# Side-chain changes in a nanobody directed at NrdH-redoxin

The target was bacterial NrdH-redoxin.

Target sequence: MINNVALFSRNGCHLCERAEDLVAIYLPKCRVFDVDADELHRQLYGIRIPVLVVGGEVALEGPFGETDVMKLAQSLRAQDECHDDSDHE

Starting nanobody, numbered sequentially along the chain: QVQLQESGGGLVQAGGSLRLSCAASGYTFSLLHMGWYRQAPGKEREFVAAINPDSSTGYADSVKGRFTISRDNAKNTVYLQMNSLKPEDTAVYYCAALRSIGGRIEKYWGQGTQVTVSS

Structure prediction before any mutation:
Amino acid sequence: MINNVALFSRNGCHLCERAEDLVAIYLPKCRVFDVDADELHRQLYGIRIPVLVVGGEVALEGPFGETDVMKLAQSLRAQDECHDDSDHE
Amino acid sequence: QVQLQESGGGLVQAGGSLRLSCAASGYTFSLLHMGWYRQAPGKEREFVAAINPDSSTGYADSVKGRFTISRDNAKNTVYLQMNSLKPEDTAVYYCAALRSIGGRIEKYWGQGTQVTVSS
């Protein structure tokens, strides 16, 4: 689960800049993607950013803060310890 | 890797309906962002509809209210229900899938299925 984390973001978006900083600290394997790089992502997420997706499902979107990301990271680590799955790249 | 196979295209009269299917394999379907694009003769391929794994959807303005995208994760299949078809909907329709790999997005295409809408 922690290896299937993606953040959809846009350059110049202040909420996205904060979200990118938070995932760099708490979810360092999180991949950051430009929401506008593909029309499919832009149509799905372009007005909802920042959007953090785990295992294909939206986990956090819009304005979220440090506590939200910390709780998500703790939850994902707990799930990975139960499943003994640490790397999927 | 990801393999996509469209079906359900054909000839239909204006005002009619058609349902396209796209079967996916070679990756965990429930993790894929899926969509439909189309390309009319002499035009660039254009976005039609998208669906994410939790069933959020997006549509091009030209098809909103007429087309519905859906997915069935048990069958590894995405659908495009096309209602109130118009001659300008005539195109080859392509299924697309997006997968994240190593910090980049990879896009996969099907072979396409022809939809022809006659007056």

Every gain, loss and neutral result described here, like every structure, was estimated by computation rather than measured.

Step 1. Leu98Val, in CDR3, was predicted to destabilize the complex relative to the starting design, which remained the baseline. Leucine had rested against target Asp38, Leu40 and His41, whereas the valine variant could not be placed reliably on the target. Its shorter, β-branched side chain may have been unable to reach across this patch.

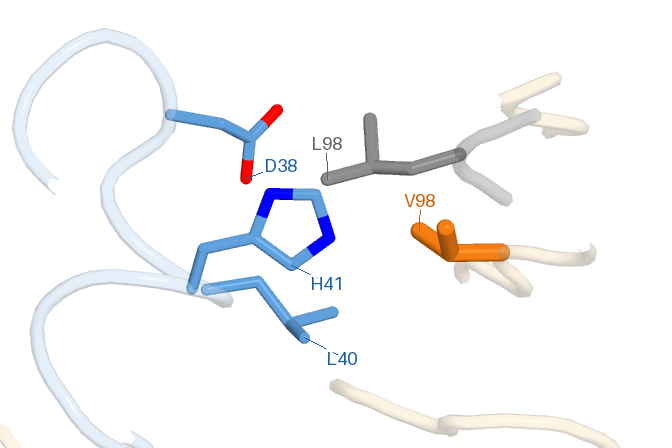
Leu98Val near target Asp38, Leu40 and His41, with the old side chain in gray, the new one in orange and target residues in blue. In every panel, a dashed line is a polar contact in that particular model; the text follows the consensus of the predictions, so the two can differ.

Step 2. Gly103Ala, also in CDR3, left predicted stability essentially unchanged and was not kept. Both residues only grazed target Arg31 and Phe33. The neighboring binder residue Gly102 gained a backbone hydrogen bond to target Arg31, without evident benefit.

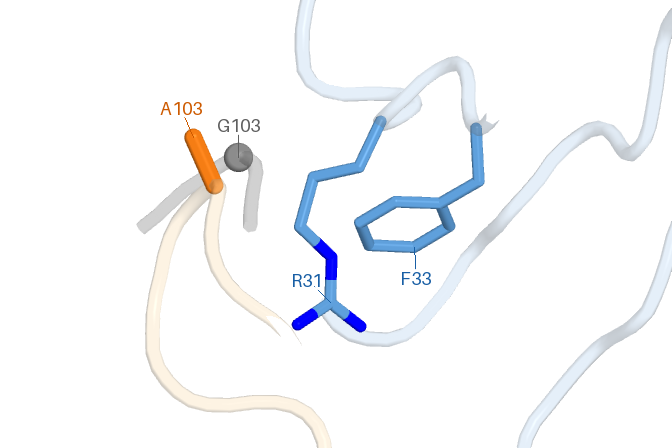
Gly103Ala beside target Arg31 and Phe33.

Step 3. The CDR3 change Ser100Leu was predicted to stabilize the complex greatly and entered the baseline. Serine had scarcely reached Phe33, on a target strand. Leucine packed against that ring and made a backbone hydrogen bond to target Arg31, while binder Asp54 gained contact with target Glu57. Covering an aromatic surface with an aliphatic side chain probably supplied much of the gain.

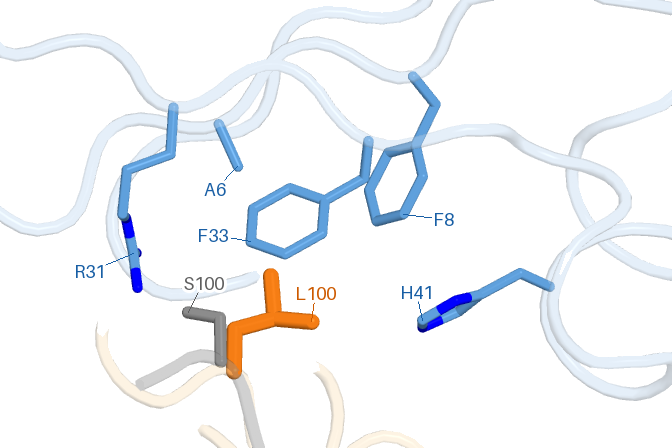
Ser100Leu among target Ala6, Phe8, Arg31, Phe33 and His41.

Step 4. In CDR2, Asn52Ser was predicted to stabilize the complex and was carried forward. Asparagine had touched the target's helical residues Leu44 and Tyr45, hydrogen bonding to the latter; serine kept only the Leu44 contact. Binder Tyr37 now met target Leu40, and binder Asp54 lay near the like charge of target Glu57. The smaller residue may have allowed a better fit that outweighed the lost bond.

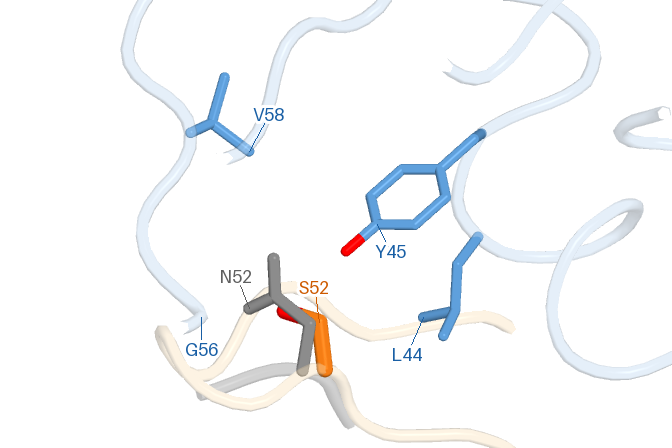
Asn52Ser with target Leu44, Tyr45, Gly56 and Val58.

Step 5. Leu100Phe was predicted to destabilize the complex severely, so leucine stayed. The ring retained leucine's contact with target Phe33 and extended to target Ala6 and Phe8. Elsewhere, binder Tyr37 gained hydrogen bonds to target Asp38 and the Leu40 backbone, but binder Ser56 lost its bond to target Arg48. These distant shifts suggested that accommodating the ring had displaced the nanobody.

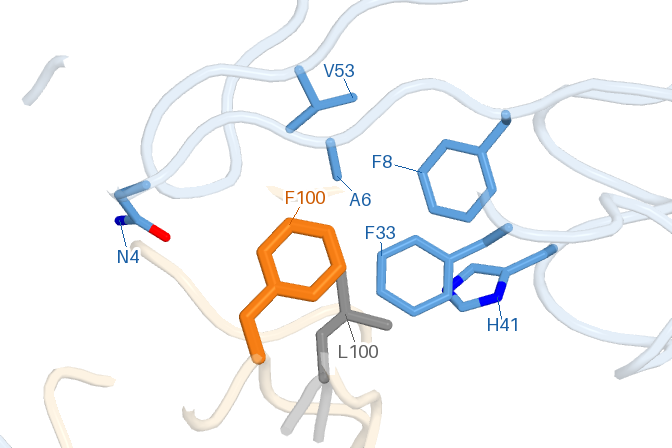
Leu100Phe among target Ala6, Phe8, Phe33 and His41.

Step 6. Shortening a CDR3 side chain through Ile105Val had no appreciable predicted effect, and the baseline stood. Valine lay against target Phe33 and His41 as isoleucine had, so the extra carbon appeared dispensable.

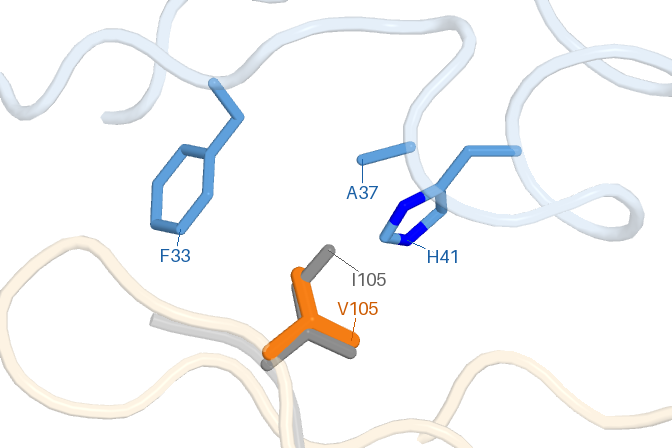
Ile105Val near target Phe33, Ala37 and His41.

Step 7. Together, the CDR2 changes Asp54Lys and Tyr59Phe were predicted to destabilize the complex greatly, and neither was kept. Lysine still touched target Glu57 and removed the pairing of negative charges, but it formed no salt bridge and lacked aspartate's hydrogen bond to the target Val58 backbone. The bond from binder Ser56 to target Arg48 also disappeared. Either ring at binder position 59 merely brushed target Gln43, which made the lysine the likelier cause, although it was not tested alone.

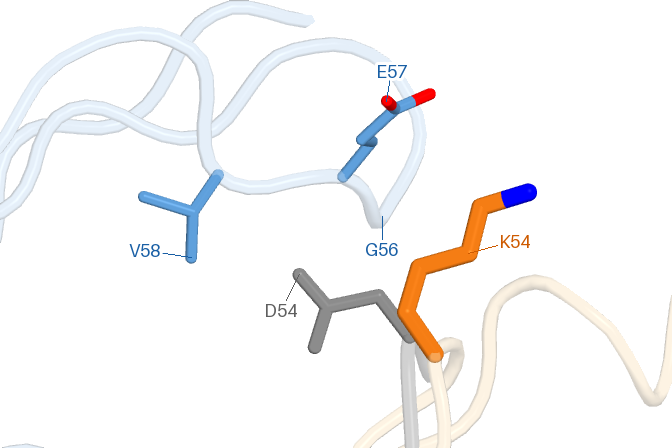
Asp54Lys beside target Gly56, Glu57 and Val58.

Step 8. His33Ser, in CDR1, was predicted to destabilize the complex and was set aside. Histidine had packed against target His41, Leu44 and Tyr45 and hydrogen bonded to Tyr45, whereas serine made only glancing contact with this helix. Binder Leu100 reached target Phe8, but binder Asp54 lost its bond to the target Val58 backbone. Serine was probably too small to cover the helical surface.

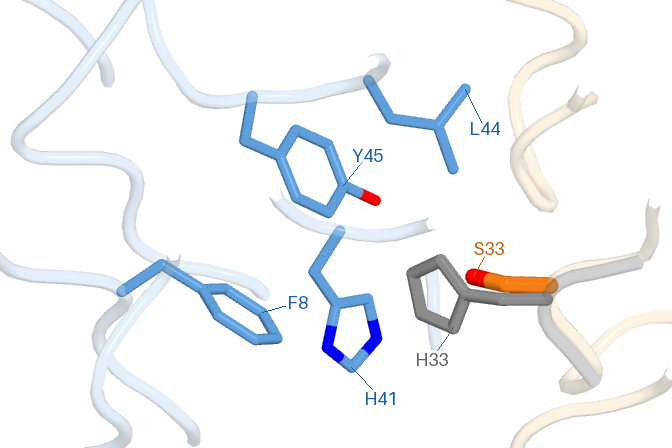
His33Ser with target Phe8, His41, Leu44 and Tyr45.

Step 9. The pair His33Val and Gly103Asn was predicted to stabilize the complex, and both joined the baseline. Valine gave up histidine's contacts with target His41 and Tyr45, including the hydrogen bond, and sat against target Leu40 and Leu44. Asparagine only skimmed target Arg31 and Phe33, adding little to glycine's faint contact. A nonpolar match between valine and the leucines was a plausible explanation, but the two contributions could not be separated.

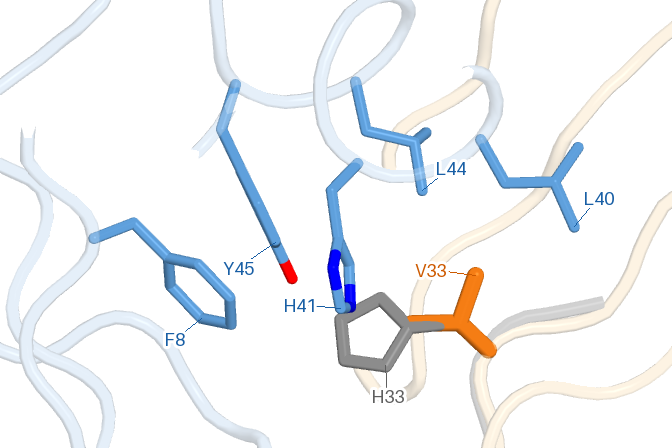
His33Val among target Phe8, Leu40, His41, Leu44 and Tyr45.

Step 10. A large destabilization was predicted for Ala50Phe in CDR2, and alanine was retained. Its methyl group had rested on target Leu44; with phenylalanine, no dependable arrangement of the complex emerged. There was probably no room for a ring so close to the helix.

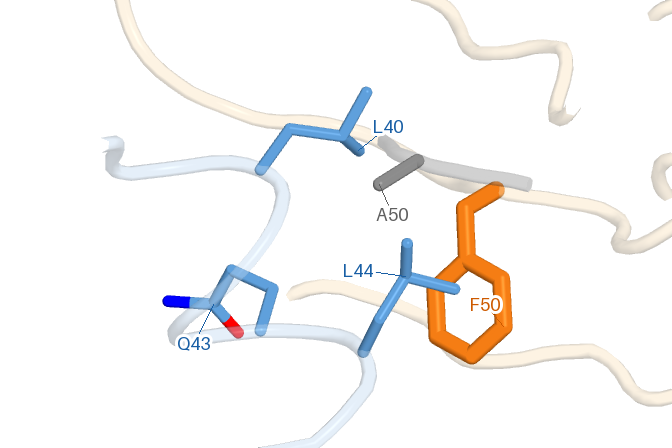
Ala50Phe near target Leu40, Gln43 and Leu44.

Step 11. Lys107Arg, in CDR3, was predicted to be neutral and was not adopted. Arginine preserved lysine's salt bridge to target Asp38, though not its packing there, and the charges of binder Asp54 and target Glu57 were no longer close. Either basic side chain seemed an adequate partner for the target aspartate.

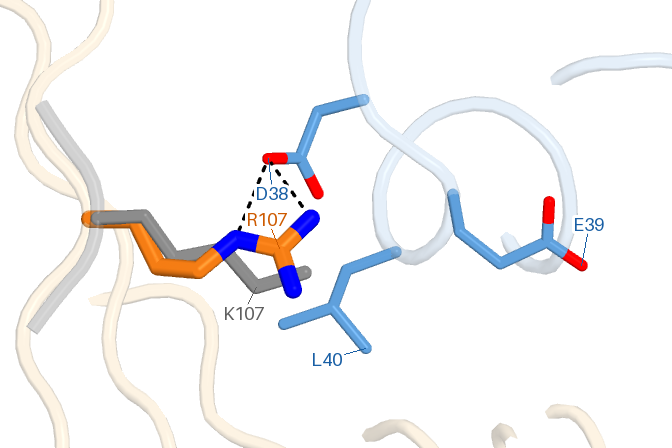
Lys107Arg beside target Asp38, Glu39 and Leu40.

Step 12. Val33Leu combined with Asn103Phe was predicted to destabilize the complex, leaving the baseline as it was. Leucine added target Tyr45 to valine's contacts, and phenylalanine settled against target Arg31. Other gains included a salt bridge from binder Asp54 to target Arg48, but binder Leu31 and Pro53 lost contact with target Gly55 and Gly56, respectively. Extra bulk at either changed position may have lifted the nanobody from that target loop.

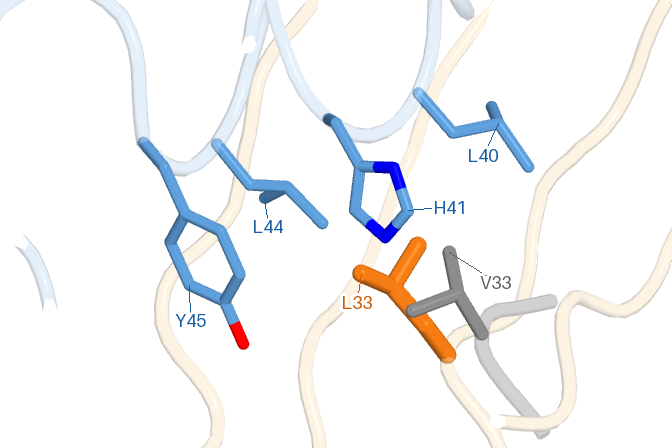
Val33Leu with target Leu40, His41, Leu44 and Tyr45.

Step 13. With Ser56Arg in CDR2, predicted stability stayed about level, and serine remained. Arginine lost serine's hydrogen bond to target Arg48 and brought a like charge near it, but packed against target Arg48 and Val58 and formed a salt bridge with target Glu61. The gains and penalties apparently cancelled.

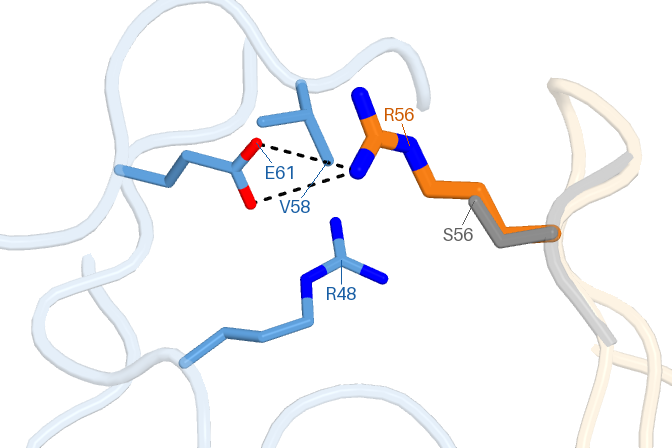
Ser56Arg near target Arg48, Val58 and Glu61.

Step 14. Pro53Glu, in the same loop, was predicted to destabilize the complex and was dropped. Glutamate kept proline's contact with target Gly56 and added a hydrogen bond to target Tyr45, while the charges of binder Asp54 and target Glu57 separated. These contacts did not explain the result; losing proline's restraint on the backbone may have mattered.

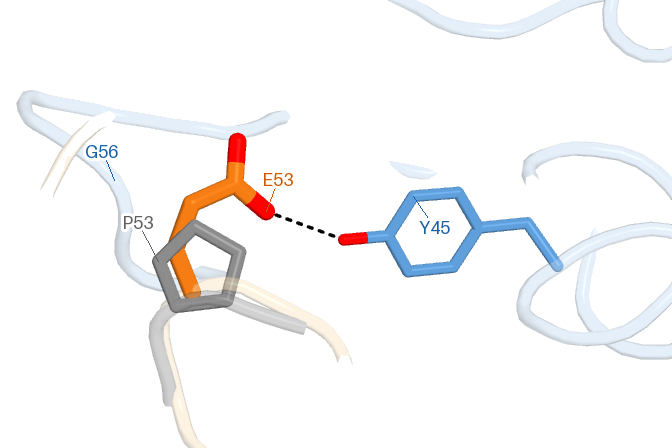
Pro53Glu beside target Tyr45 and Gly56.

Step 15. Lys107His was predicted neither to stabilize nor to destabilize the complex appreciably, and lysine stayed. Histidine replaced the salt bridge to target Asp38 with a hydrogen bond and leaned on target Leu40. An ion pair thus seemed unnecessary when other contacts took its place.

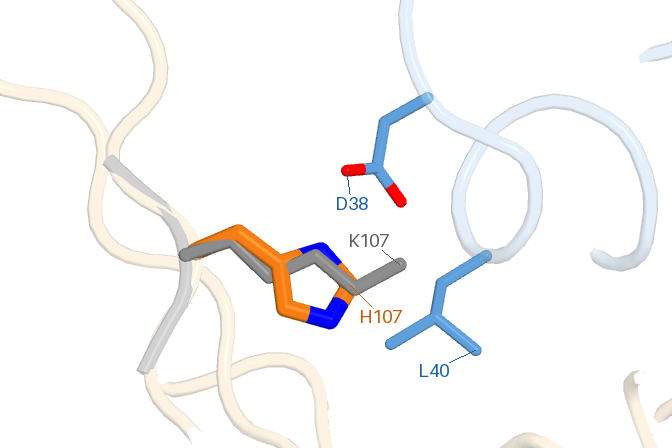
Lys107His with target Asp38 and Leu40.

Step 16. Ser55Gly in CDR2 and Ile101Ala in CDR3 together made little predicted difference and were not carried forward. Neither residue at binder position 55 engaged the target consistently, and alanine lost only isoleucine's slight touch on target Arg31. Binder Leu100 gained contact with target Phe8. Both trimmed side chains appeared peripheral.

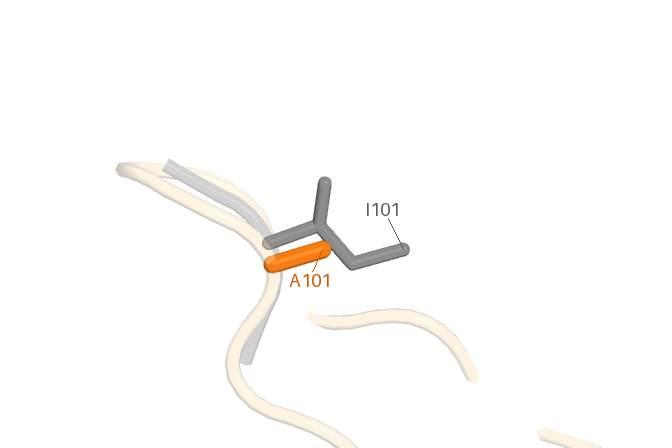
Ile101Ala, with no target residue close enough to be drawn.

Step 17. Val33Asn was predicted to destabilize the complex, so valine remained. Asparagine kept contact with target Leu44 and hydrogen bonded to target Tyr45, but no longer covered target Leu40. The binder's framework residues Tyr37 and Phe47 also lost that leucine, and binder Asp54 lost its bond to the target Val58 backbone. The new polar contact was apparently poor compensation for the nonpolar packing.

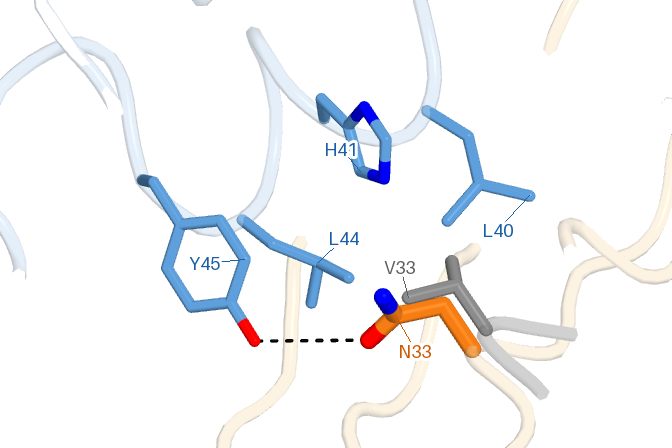
Val33Asn among target Leu40, His41, Leu44 and Tyr45.

Step 18. Ser52Arg with Asp54Ser was predicted to destabilize the complex severely, and both were discarded. In the baseline, binder Ser52 had lain against target Leu44, and binder Asp54 had bonded to the target Val58 backbone. The variant gave no trustworthy structure for comparison. Crowding by arginine, loss of the aspartate's bond, or both could have been responsible.

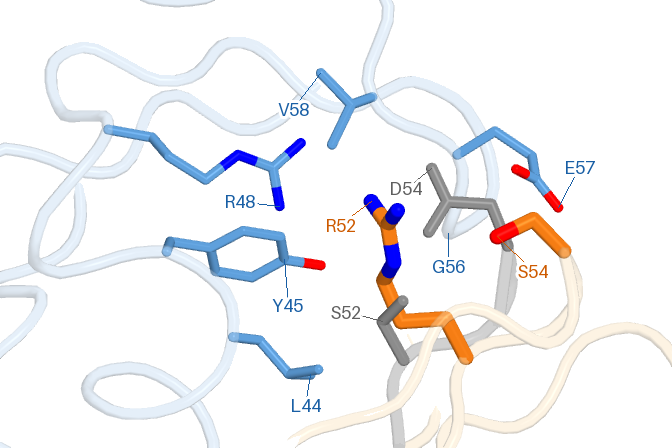
Ser52Arg and Asp54Ser near target Leu44, Tyr45, Arg48, Glu57 and Val58.

Step 19. The predicted effect of Ser56Gln with Ile101Trp was negligible, and the baseline was retained. Glutamine maintained serine's hydrogen bond to target Arg48, while tryptophan, like isoleucine, hardly reached target Arg31. The charges of binder Asp54 and target Glu57 moved apart, again without evident benefit.

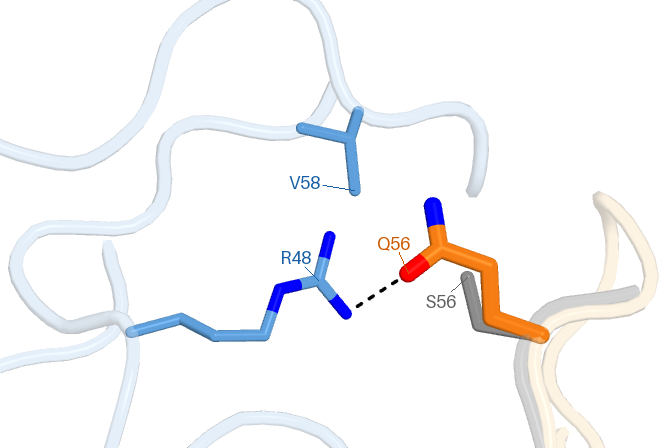
Ser56Gln beside target Arg48 and Val58.

The best design overall was the baseline established in step 9, carrying His33Val, Asn52Ser, Ser100Leu and Gly103Asn. Its interface was modelled with confidence, and its complex was predicted to be far more stable than that of the starting nanobody.

Final sequence: QVQLQESGGGLVQAGGSLRLSCAASGYTFSLLVMGWYRQAPGKEREFVAAISPDSSTGYADSVKGRFTISRDNAKNTVYLQMNSLKPEDTAVYYCAALRLIGNRIEKYWGQGTQVTVSS

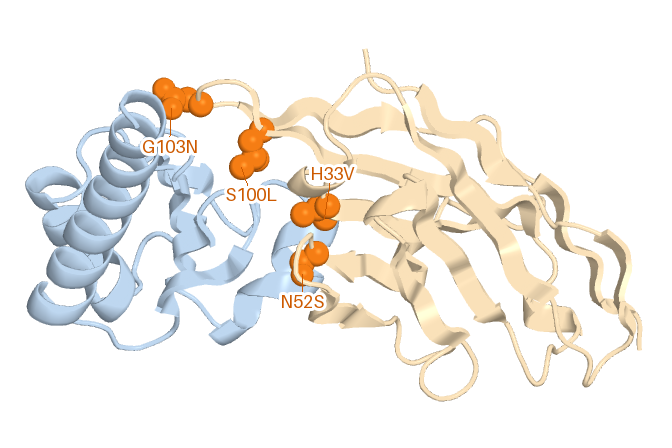
The whole final complex, with the target in pale blue, the binder in pale orange and side chains that differ from the start as orange spheres.

The predictions favored closely fitted, largely nonpolar coverage of two target surfaces: the helix bearing Leu40, His41 and Leu44, and the strand bearing Phe33. Against the helix, they favored leucine at binder position 98, compact valine at 33, and small residues at 50 and 52, flanked by framework Tyr37 and Phe47. Against target Phe33, they favored leucine at binder position 100 and either isoleucine or valine at 105.

Around this core, the preferred binder kept Pro53 against the target loop, Asp54 bonded to the target Val58 backbone despite a nearby like charge, and a basic or hydrogen-bonding residue at 107 for target Asp38. Binder positions 55, 56 and 101 tolerated the alternatives tried. The changes to avoid in the binder were phenylalanine at 50 or 100, shortening at 98, small polar residues at 33, glutamate at 53, and probably replacement of Asp54. Additional contacts alone did not ensure a predicted gain, particularly when existing ones were lost elsewhere.